The target was a protein from Hyphomicrobiales annotated as dihydroorotate dehydrogenase, possibly a single domain of it. The site was a helical surface with its bordering loops and the C-terminal tail, and the binder was an antibody Fv. All structures were computed, and every outcome was a prediction from a modeled interface, with nothing measured.

Target sequence: MEDTELPVLIYTTFASLDDAKTVGGALVDARLAACVNVFPGMVSIYQWEGVRETADEVAMIVKTRAGLTDAVLTEVKRLHPYEVPALLVLPTQGGGAEYCAWIVEETQAGPQGGRV

Starting Fv: VH: DVQLQESGPSLVKPSQTLSLTCSVTGDSISDDEWSWIRKFPGNRLEYMGYVLDEEFLAYNPSLKSRISITRDTSKNQYYLDLNSVTTEDTATYYCANGKLKYWGQGTLVTVSA VL: DIVLTQSPATLSVTPGNSVSLSCRASQSVSKLFHWYQQKSHESPRLLIKFASRSESGIPSRFSGSGSGTDFTLSINSVETEDFGMYFCQQVYTLIPTFGGGTKLEIK

This is the structural model for those sequences.
């Protein structure tokens, strides 16, 4: 049985640093994430309609507890400027005990509305 | 492609529970947040709350002790229960998806003796 | 809680003229901000998302601007079908809030 307190990483990307900081800040303020890591200077390489394209983008990793996975995915979809954003869930096998406990502590219900 | 429709009573007596159903077609309710919004006489909108699942939902603090939003994925429906209503709860009630792109037609609920 | 203050409460305009509607947030919401139109006997319709992005199917005469705390909806050359209520909304918080609305009416 999976532990809902295990850390999970959620990967997404943005066109700009400002967009990443906006969405990341909203997630942390809502206590849906303990923190986010934002990485500017990412280059995306992909095929689009038979043409290889290159784009400058920003990566973001959301650090949260596994029990909030669906809530984070839904909230990122709601706030993300892309219609179909990259959203990938990377489960963990745990980590440093104090850091994992901090993730759980920071993702408890906040003062803004109820949680069950 | 996604359609929402509110159903329930149009008249509720003070102190009773207002119960509404939103029926969703064209998509599964498992894949989104689902919201209730109301519009008072005088055109003020109030976001009431949403449900994602049984573990994650949120309610407007002004309604927190009185509101319950639930879902039934087997019927593709979600529900509003608002307890202990007063005449100040008279409003048009809308269901909508999490992005508030798709809205029901709205149902007027009058709270009156 | 983030309070949105819309001004003016009522705006009377002759069709063909242009108008601007204002919404101010009590604290920064960055660009996590939307505009809705609601005509009589209809459900709200999303017009502008993320402060400045038009929703699909919205006439080009509608545009939005702003970031942080001050936001504007502009309607170039108002048409008769544009009369009704306009609401701003912040979506920064899990429980969004709406402004009090601006009624756009014929002069």
């Amino acid at each position: 049985m999976e532990d809902t307190e295990l850390p999970v990483l959620i990967y997404t990307t943005f066109a700009s640093l400002d967009d990443a900081k906006t969405v990341g800040g909203a997630l942390v303020d809502a206590r849906l994430a303990a923190c986010v890591n934002v990485f500017p200077g990412m280059v995306s390489i992909y095929q689009w309609e038979g043409v290889r394209e290159t784009a400058d983008e920003v990566a973001m990793i959301v650090k949260t507890r596994a029990g909030l996975t669906d809530a984070v995915l839904t909230e990122v979809k709601r706030l993300h400027p892309y219609e179909v954003p990259a959203l990938l869930v990377l489960p963990t096998q745990g980590g440093g005990a104090e850091y994992c406990a901090w993730i759980v502590e920071e993702t408890q219900a906040g003062p803004q509305g109820g949680r069950v | 492609d996604v359609q929402l429709q509110e159903s329930g009573p149009s008249l509720v007596k003070p102190s009773q529970t207002l119960s509404l159903t939103c029926s969703v077609t064209g998509d599964s309710i498992s894949d989104d947040e689902w919201s209730w919004i109301r519009k008072f006489p005088g055109n003020r909108l109030e976001y009431m709350g949403y449900v994602l699942d049984e573990e994650f939902l949120a309610y407007n603090p002004s309604l927190k002790s009185r509101i319950s939003i639930t879902r039934d994925t087997s019927k593709n429906q979600y529900y509003l229960d608002l307890n202990s209503v007063t005449t100040e709860d008279t409003a048009t009630y809308y269901c909508a998806n999490g992005k508030l792109k798709y809205w029901g037609q709205g149902t007027l609920v009058t709270v009156s003796a | 809680d983030i309070v949105l203050t819309q001004s003016p409460a009522t705006l009377s305009v002759t069709p063909g003229n242009s108008v601007s509607l204002s919404c101010r947030a009590s604290q920064s919401v960055s660009k996590l901000f939307h505009w809705y139109q609601q005509k009589s006997h209809e459900s709200p319709r999303l017009l502008i998302k993320f402060a400045s992005r038009s929703e699909s199917g919205i006439p080009s005469r509608f545009s939005g601007s702003g970031s942080g705390t001050d936001f504007t909806l502009s309607i170039n050359s108002v048409e008769t079908e544009d009369f009704g209520m306009y609401f701003c909304q912040q979506v920064y918080t899990l429980i969004p809030t709406f402004g009090g609305g601006t009624k756009l009416e014929i002069k």

Numbering ran sequentially along each chain, and residues without a VH or VL label belong to the target. At the start, VH lay against the helix bearing Asp70, Ala71 and Thr74. VL covered Thr22 to Ala30 and the stretch from Arg78 to Glu83. This design served as the first lead.

The first mutant changed VL phenylalanine 50 to asparagine, valine 91 to phenylalanine and tyrosine 92 to glycine. Its predicted affinity was severely compromised. VL Phe50 had rested on Leu79, His80 and Pro81, the VL Val91 backbone had hydrogen-bonded to Arg78, and VL Tyr92 had lain over Ala26 while bonding to Asp29. No reliable complex emerged, so the loss could not be traced to one mutation.

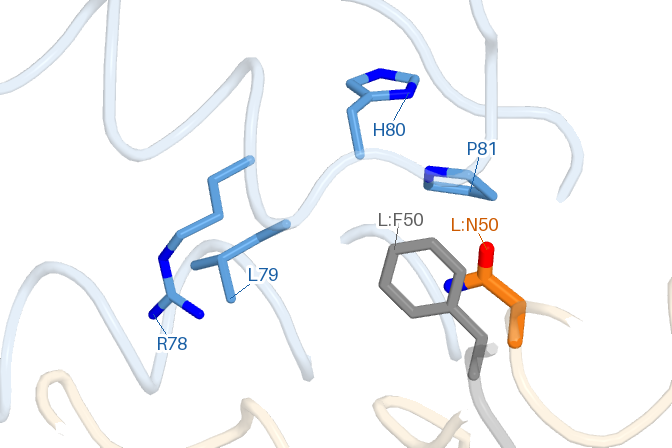
VL phenylalanine 50 to asparagine beside Leu79, His80 and Pro81, with the old side chain gray, the new one orange and target residues blue. In every panel, a dashed line is a polar contact in that particular model; the text counts only contacts that most of the models share.

Next came VH phenylalanine 56 to leucine and tyrosine 59 to leucine, with VL arginine 53 to tyrosine. Benchmarked against the current lead, this mutant ranked lower for predicted binding. VH Leu56 kept Ala71 and reached Asp70 but lost Leu68 and Arg115, while VH Leu59, previously a tyrosine without a steady partner, only grazed Gly114. VL Tyr53 gave up the arginine's hydrogen bond to the Pro81 backbone, a plausible part of the cost.

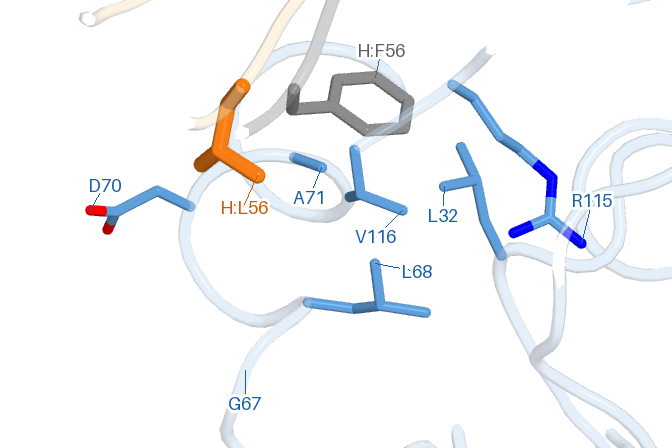
VH phenylalanine 56 to leucine near Leu68, Asp70, Ala71 and Arg115.

Given VL arginine 53 to methionine, valine 91 to aspartate and tyrosine 92 to serine, the model expected greatly diminished binding. VL Asp91 and VH Glu33 formed salt bridges with Arg78, but the VL Thr93 backbone bond to it disappeared. VL Met53 met Pro81 without a hydrogen bond, and VL Ser92 was too short to reach Asp29. The new charge pairs apparently could not repay these losses.

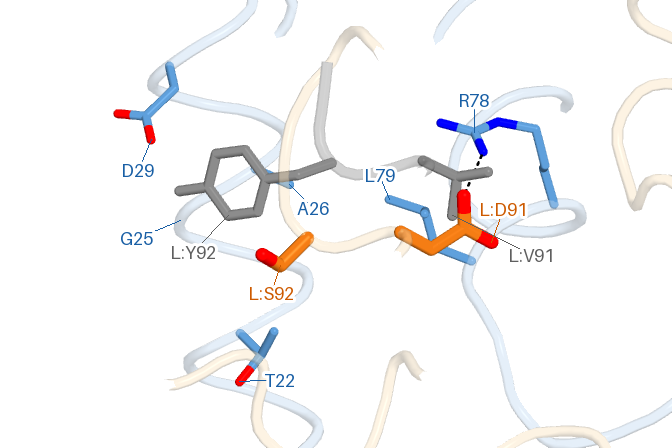
VL tyrosine 92 to serine and valine 91 to aspartate, with Ala26, Asp29, Arg78 and Leu79.

Changing VL leucine 32 to methionine, lysine 49 to arginine and phenylalanine 50 to glutamine sharply reduced predicted binding. VL Leu32 had spanned Thr22 and Leu79, and VL Lys49 had paired with Glu83. The mutant could not be placed with confidence. Glutamine was the largest chemical departure, putting a polar group on a mostly nonpolar patch, but it was not tested alone.

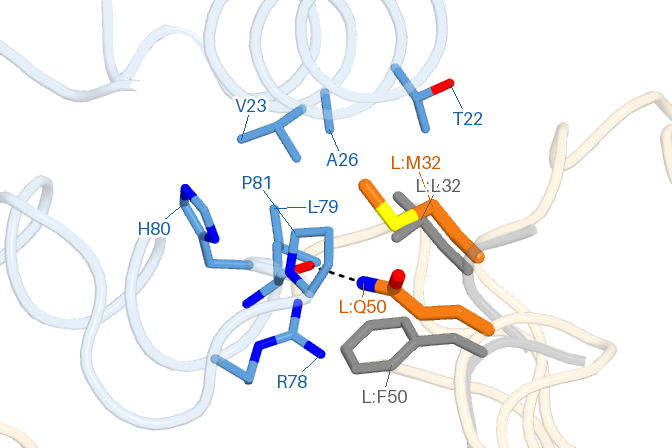
VL leucine 32 to methionine and phenylalanine 50 to glutamine near Thr22, Leu79 and Pro81.

For VH glutamate 33 to tyrosine with VL threonine 93 to glycine and proline 96 to leucine, expected affinity fell steeply. VH Glu33 had sat against Thr74, close to the like-charged Glu75, and both VL residues had adjoined Arg78. Any benefit from removing the repulsion was hidden, as the model found no convincing arrangement.

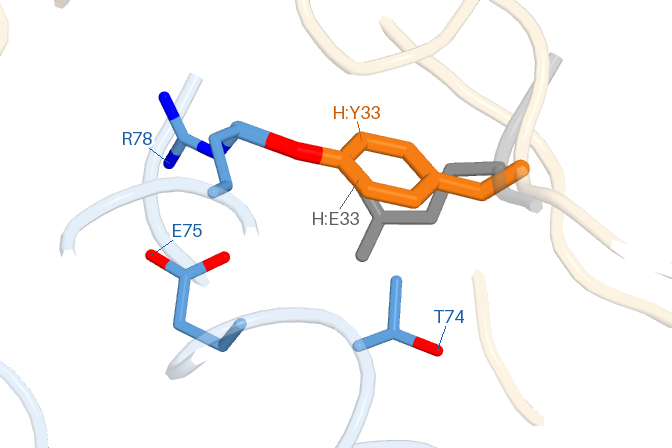
VH glutamate 33 to tyrosine beside Thr74, Glu75 and Arg78.

VH leucine 52 to aspartate ranked below the current lead for modeled binding. The leucine had covered Asp70 and Thr74, whereas the aspartate kept only Thr74. VH Glu54 now lay near Asp70, and the backbone bonds from VL Val91 and Thr93 to Arg78 were lost. Another acid beside this acidic helix probably unsettled the fit across both chains.

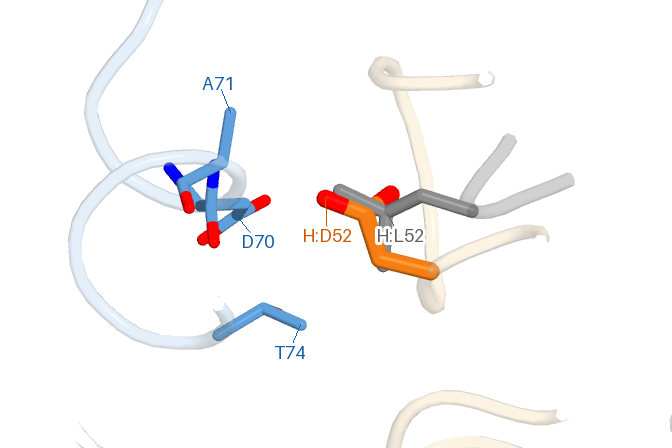
VH leucine 52 to aspartate near Asp70, Ala71 and Thr74.

With VH glutamate 33 to tyrosine, VH leucine 100 to phenylalanine and VL threonine 93 to glycine, the model expected much weaker binding. VH Leu100 had made no steady contact, and the mutant gave no trustworthy complex. Suspicion fell on VH Tyr33 and VL Gly93, both shared with the earlier combination, but their effects could not be separated.

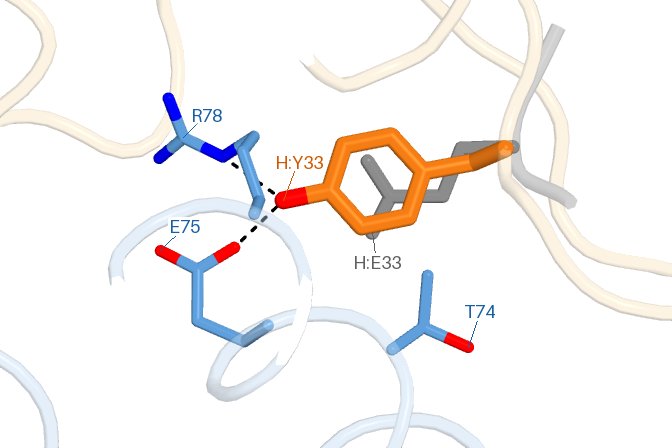
VH glutamate 33 to tyrosine, shown with Thr74, Glu75 and Arg78.

VL proline 96 to valine improved predicted binding, and this mutant became the current lead. Both side chains only brushed Arg78, so the contacts did not explain the gain. Releasing proline's backbone constraint may have let CDR-L3 settle better.

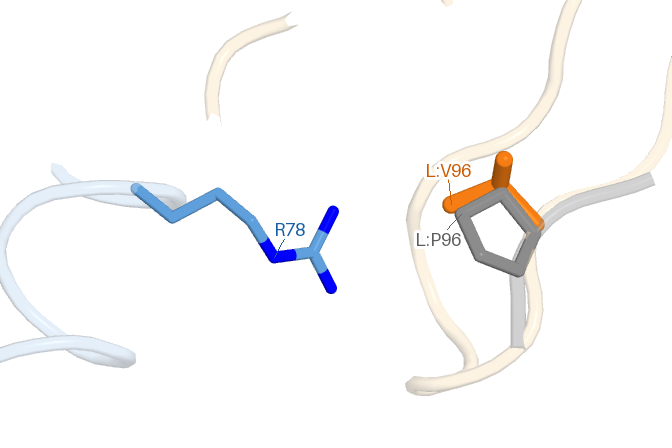
VL proline 96 to valine beside Arg78.

The following mutant combined VH glutamate 33 to histidine, phenylalanine 56 to leucine and leucine 57 to methionine. Predicted affinity improved, and all three were carried forward. VH His33 lightly met Thr74 and Arg78 without placing a negative charge beside Glu75. VH Leu56 held Ala71 but lost Leu68, and VH Met57 skimmed the tail much as leucine had. Relief of repulsion seemed the likeliest benefit, though it was not isolated.

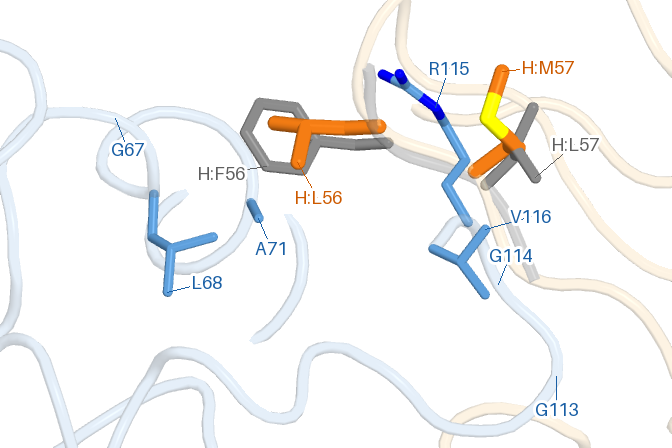
VH phenylalanine 56 to leucine and leucine 57 to methionine near Leu68, Ala71, Gly114 and Arg115.

Against the current lead, VH glutamate 55 to aspartate ranked about equally for predicted binding and was not kept. The glutamate had lain along Arg115, making a salt bridge and a backbone hydrogen bond, and the shorter aspartate lost all of this. That pairing evidently counted for little, perhaps because the tail was mobile and exposed.

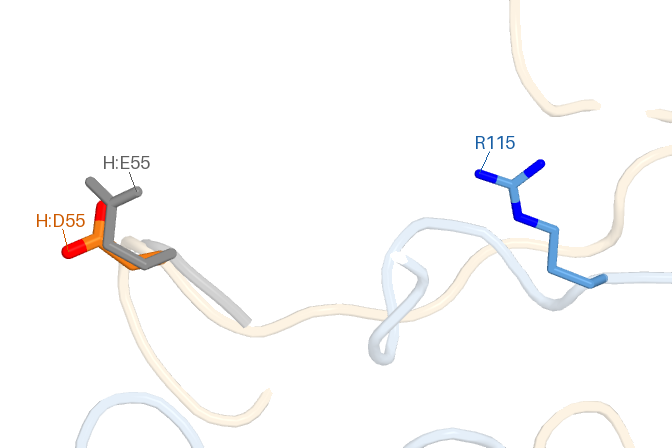
VH glutamate 55 to aspartate beside Arg115.

Given VH leucine 52 to phenylalanine, with VL serine 30 to glycine and leucine 94 to tyrosine, expected binding was diminished. VH Phe52 retained Thr74 but left Asp70 and Ala71, suggesting that the ring fitted the helix poorly. VL Tyr94 exchanged Ala30 for Leu32 while keeping Glu75 and Pro111. VL Gly30 drew back from Thr22, which VL Tyr92 now reached.

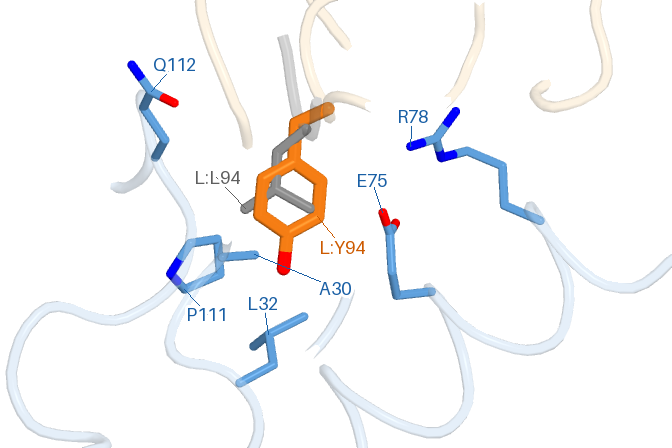
VL leucine 94 to tyrosine among Ala30, Leu32, Glu75 and Pro111.

The effect of VH glutamate 55 to tyrosine, VH alanine 58 to threonine and VL tyrosine 92 to threonine was a large drop in predicted binding. No dependable structure resulted. VH Ala58 had only grazed Gln112, and the VH Glu55 contacts had already appeared dispensable. That pointed toward the loss of VL Tyr92 from Ala26 and Asp29, although the new VH side chains might also have interfered.

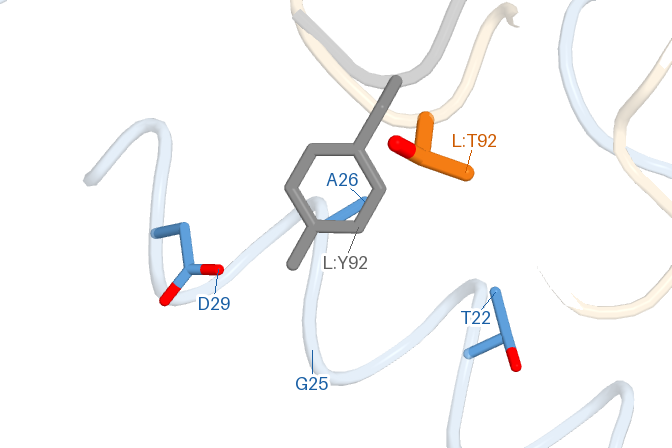
VL tyrosine 92 to threonine near Thr22, Gly25, Ala26 and Asp29.

Modeled affinity was badly compromised for VH aspartate 31 to glutamate with VL phenylalanine 50 to glutamine and tyrosine 92 to arginine. VL Gln50 bonded to the Leu79 backbone and met Pro81, and VL Arg92 formed a salt bridge with Asp29 but no longer covered Ala26. VH Glu31 lost a faint contact with Lys77, and VH Leu56 left Ala71. Polar partners seemed poor substitutes for the aromatic rings.

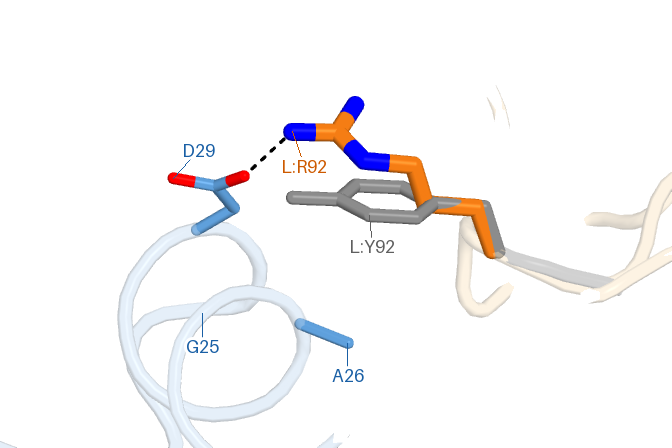
VL tyrosine 92 to arginine with Gly25, Ala26 and Asp29.

A mutant carrying VH glutamate 55 to aspartate, VH methionine 57 to glutamine and VL threonine 93 to glycine ranked far below the current lead for predicted binding. Both VH positions let go of the tail, and VH Leu52 came off its helix despite new contacts nearby. VH Asp55 alone had made little difference, implicating the other mutations. VL Gly93 still bonded to Arg78 through its backbone, so any harm it did may have come from loosening the loop.

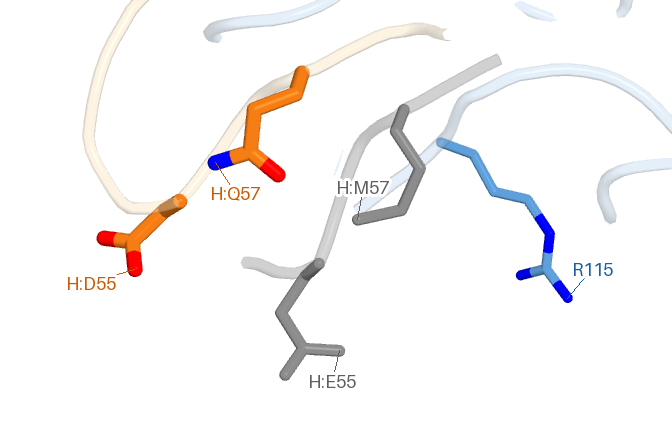
VH methionine 57 to glutamine and glutamate 55 to aspartate beside Arg115.

With VH tyrosine 59 to aspartate, the model expected weaker binding. In the current lead the tyrosine made a backbone-to-backbone hydrogen bond with Gly113, whereas the aspartate only skimmed Gln112 to Gly114. The ring may have helped align the two main chains.

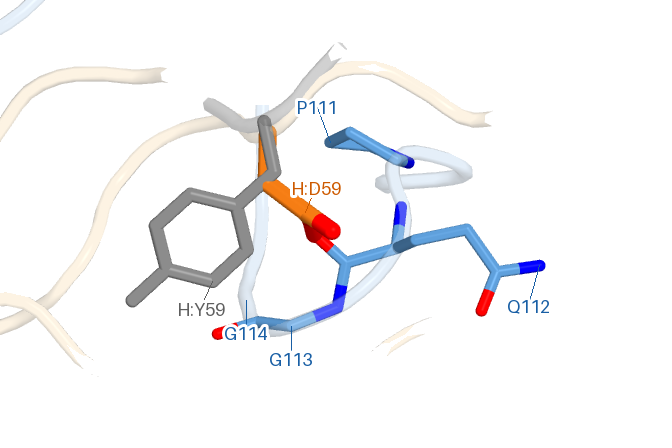
VH tyrosine 59 to aspartate along Pro111, Gln112, Gly113 and Gly114.

VH leucine 56 to phenylalanine, together with VL serine 30 to glycine and valine 91 to alanine, improved predicted binding and gave a new lead. The restored VH Phe56 regained Leu68 alongside Ala71. VL Gly30 eased off Thr22, and VL Ala91 preserved the backbone bond to Arg78. VL Tyr92 extended onto Thr22 and Gly25 and bonded to the Ala26 backbone, possibly because its smaller neighbors made room. VL Gly30 had also appeared in a weaker mutant, so no single mutation could take the credit.

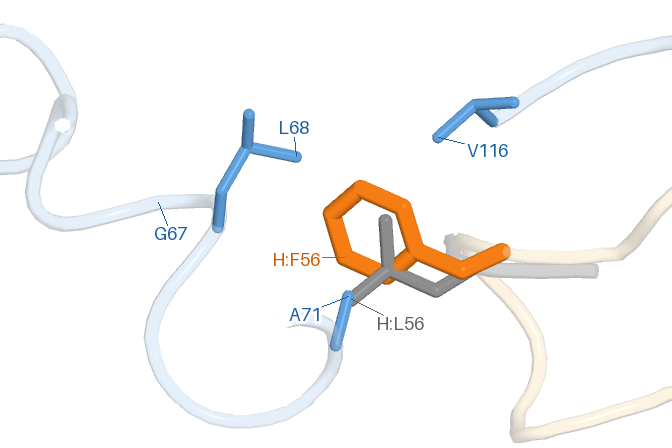
VH leucine 56 to phenylalanine near Gly67, Leu68, Ala71 and Val116.

Predicted affinity for VH leucine 52 to phenylalanine, VH methionine 57 to leucine and VL valine 96 to phenylalanine was heavily compromised. VH Phe52 again lost Ala71, VH Phe56 slipped off Leu68, and VH Leu57 left the tail. VL Phe96 pressed against Arg78, whose backbone partner switched from VL Ala91 to VL Leu94. The added bulk probably disturbed the existing fit.

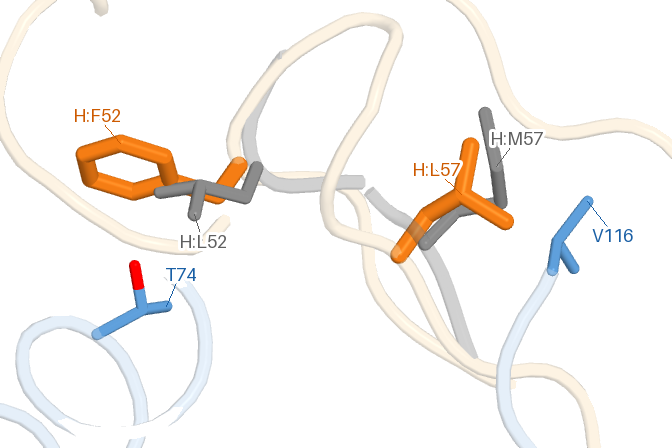
VH leucine 52 to phenylalanine and methionine 57 to leucine near Thr74 and Val116, with the old binder laid onto the new pose.

Compared with the current lead, VH glycine 98 to leucine with VL glycine 30 to alanine and phenylalanine 50 to glycine ranked much lower for computed binding. VL Gly50 abandoned Leu79 to Pro81, VH Leu98 pushed up against Arg78, and VL Ala30 still only brushed Thr22. The Fv shifted, gaining bonds to Lys77 but losing contacts with Leu68, Ala71 and Pro81. Both the missing ring and crowding at Arg78 could have contributed.

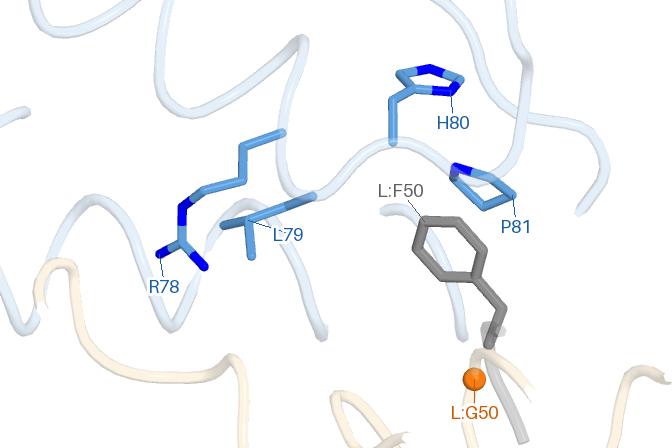
VL phenylalanine 50 to glycine beside Arg78, Leu79, His80 and Pro81.

The best design overall was the lead that restored VH Phe56. It differed from the start by VH His33 and Met57 and VL Gly30, Ala91 and Val96, and it ranked far higher for predicted binding, with a confidently modeled interface.

Final Fv: VH: DVQLQESGPSLVKPSQTLSLTCSVTGDSISDDHWSWIRKFPGNRLEYMGYVLDEEFMAYNPSLKSRISITRDTSKNQYYLDLNSVTTEDTATYYCANGKLKYWGQGTLVTVSA VL: DIVLTQSPATLSVTPGNSVSLSCRASQSVGKLFHWYQQKSHESPRLLIKFASRSESGIPSRFSGSGSGTDFTLSINSVETEDFGMYFCQQAYTLIVTFGGGTKLEIK

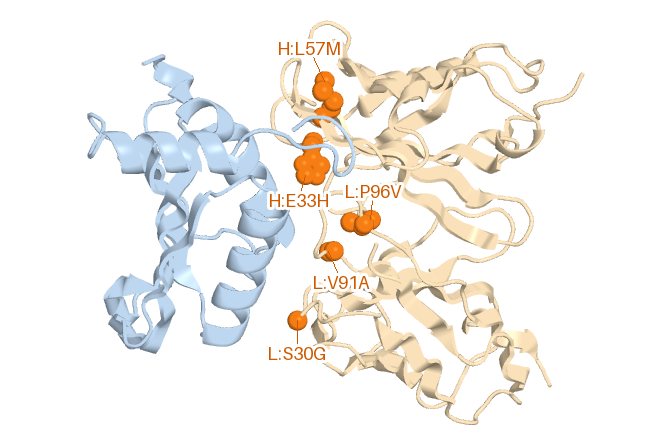
The final complex, with the target pale blue, the binder pale orange and side chains that differ from the start as orange spheres.

The predictions favored aromatic rings at two VL positions: Tyr92 across Thr22 to Asp29, with hydrogen bonds, and Phe50 over Leu79 to Pro81. Every mutant replacing either fared far worse, though always alongside other mutations. Arg78 was best held by the backbones of VL Ala91 and Thr93 and flanked by VH His33 and Lys99, with modest side chains at VL 30, 91 and 96. VL Leu32 and Leu94 supplied further nonpolar contact, and VL Arg53 bonded to the Pro81 backbone.

On the VH side, the predictions favored Leu52 against Ala71 and Thr74, Phe56 against Leu68 and Ala71, a neutral histidine near Glu75, and Tyr59 alongside Gly113. They argued against an acid or a ring at VH 52, glycine at VL 93, extra bulk around Arg78, and trading close packing for salt bridges.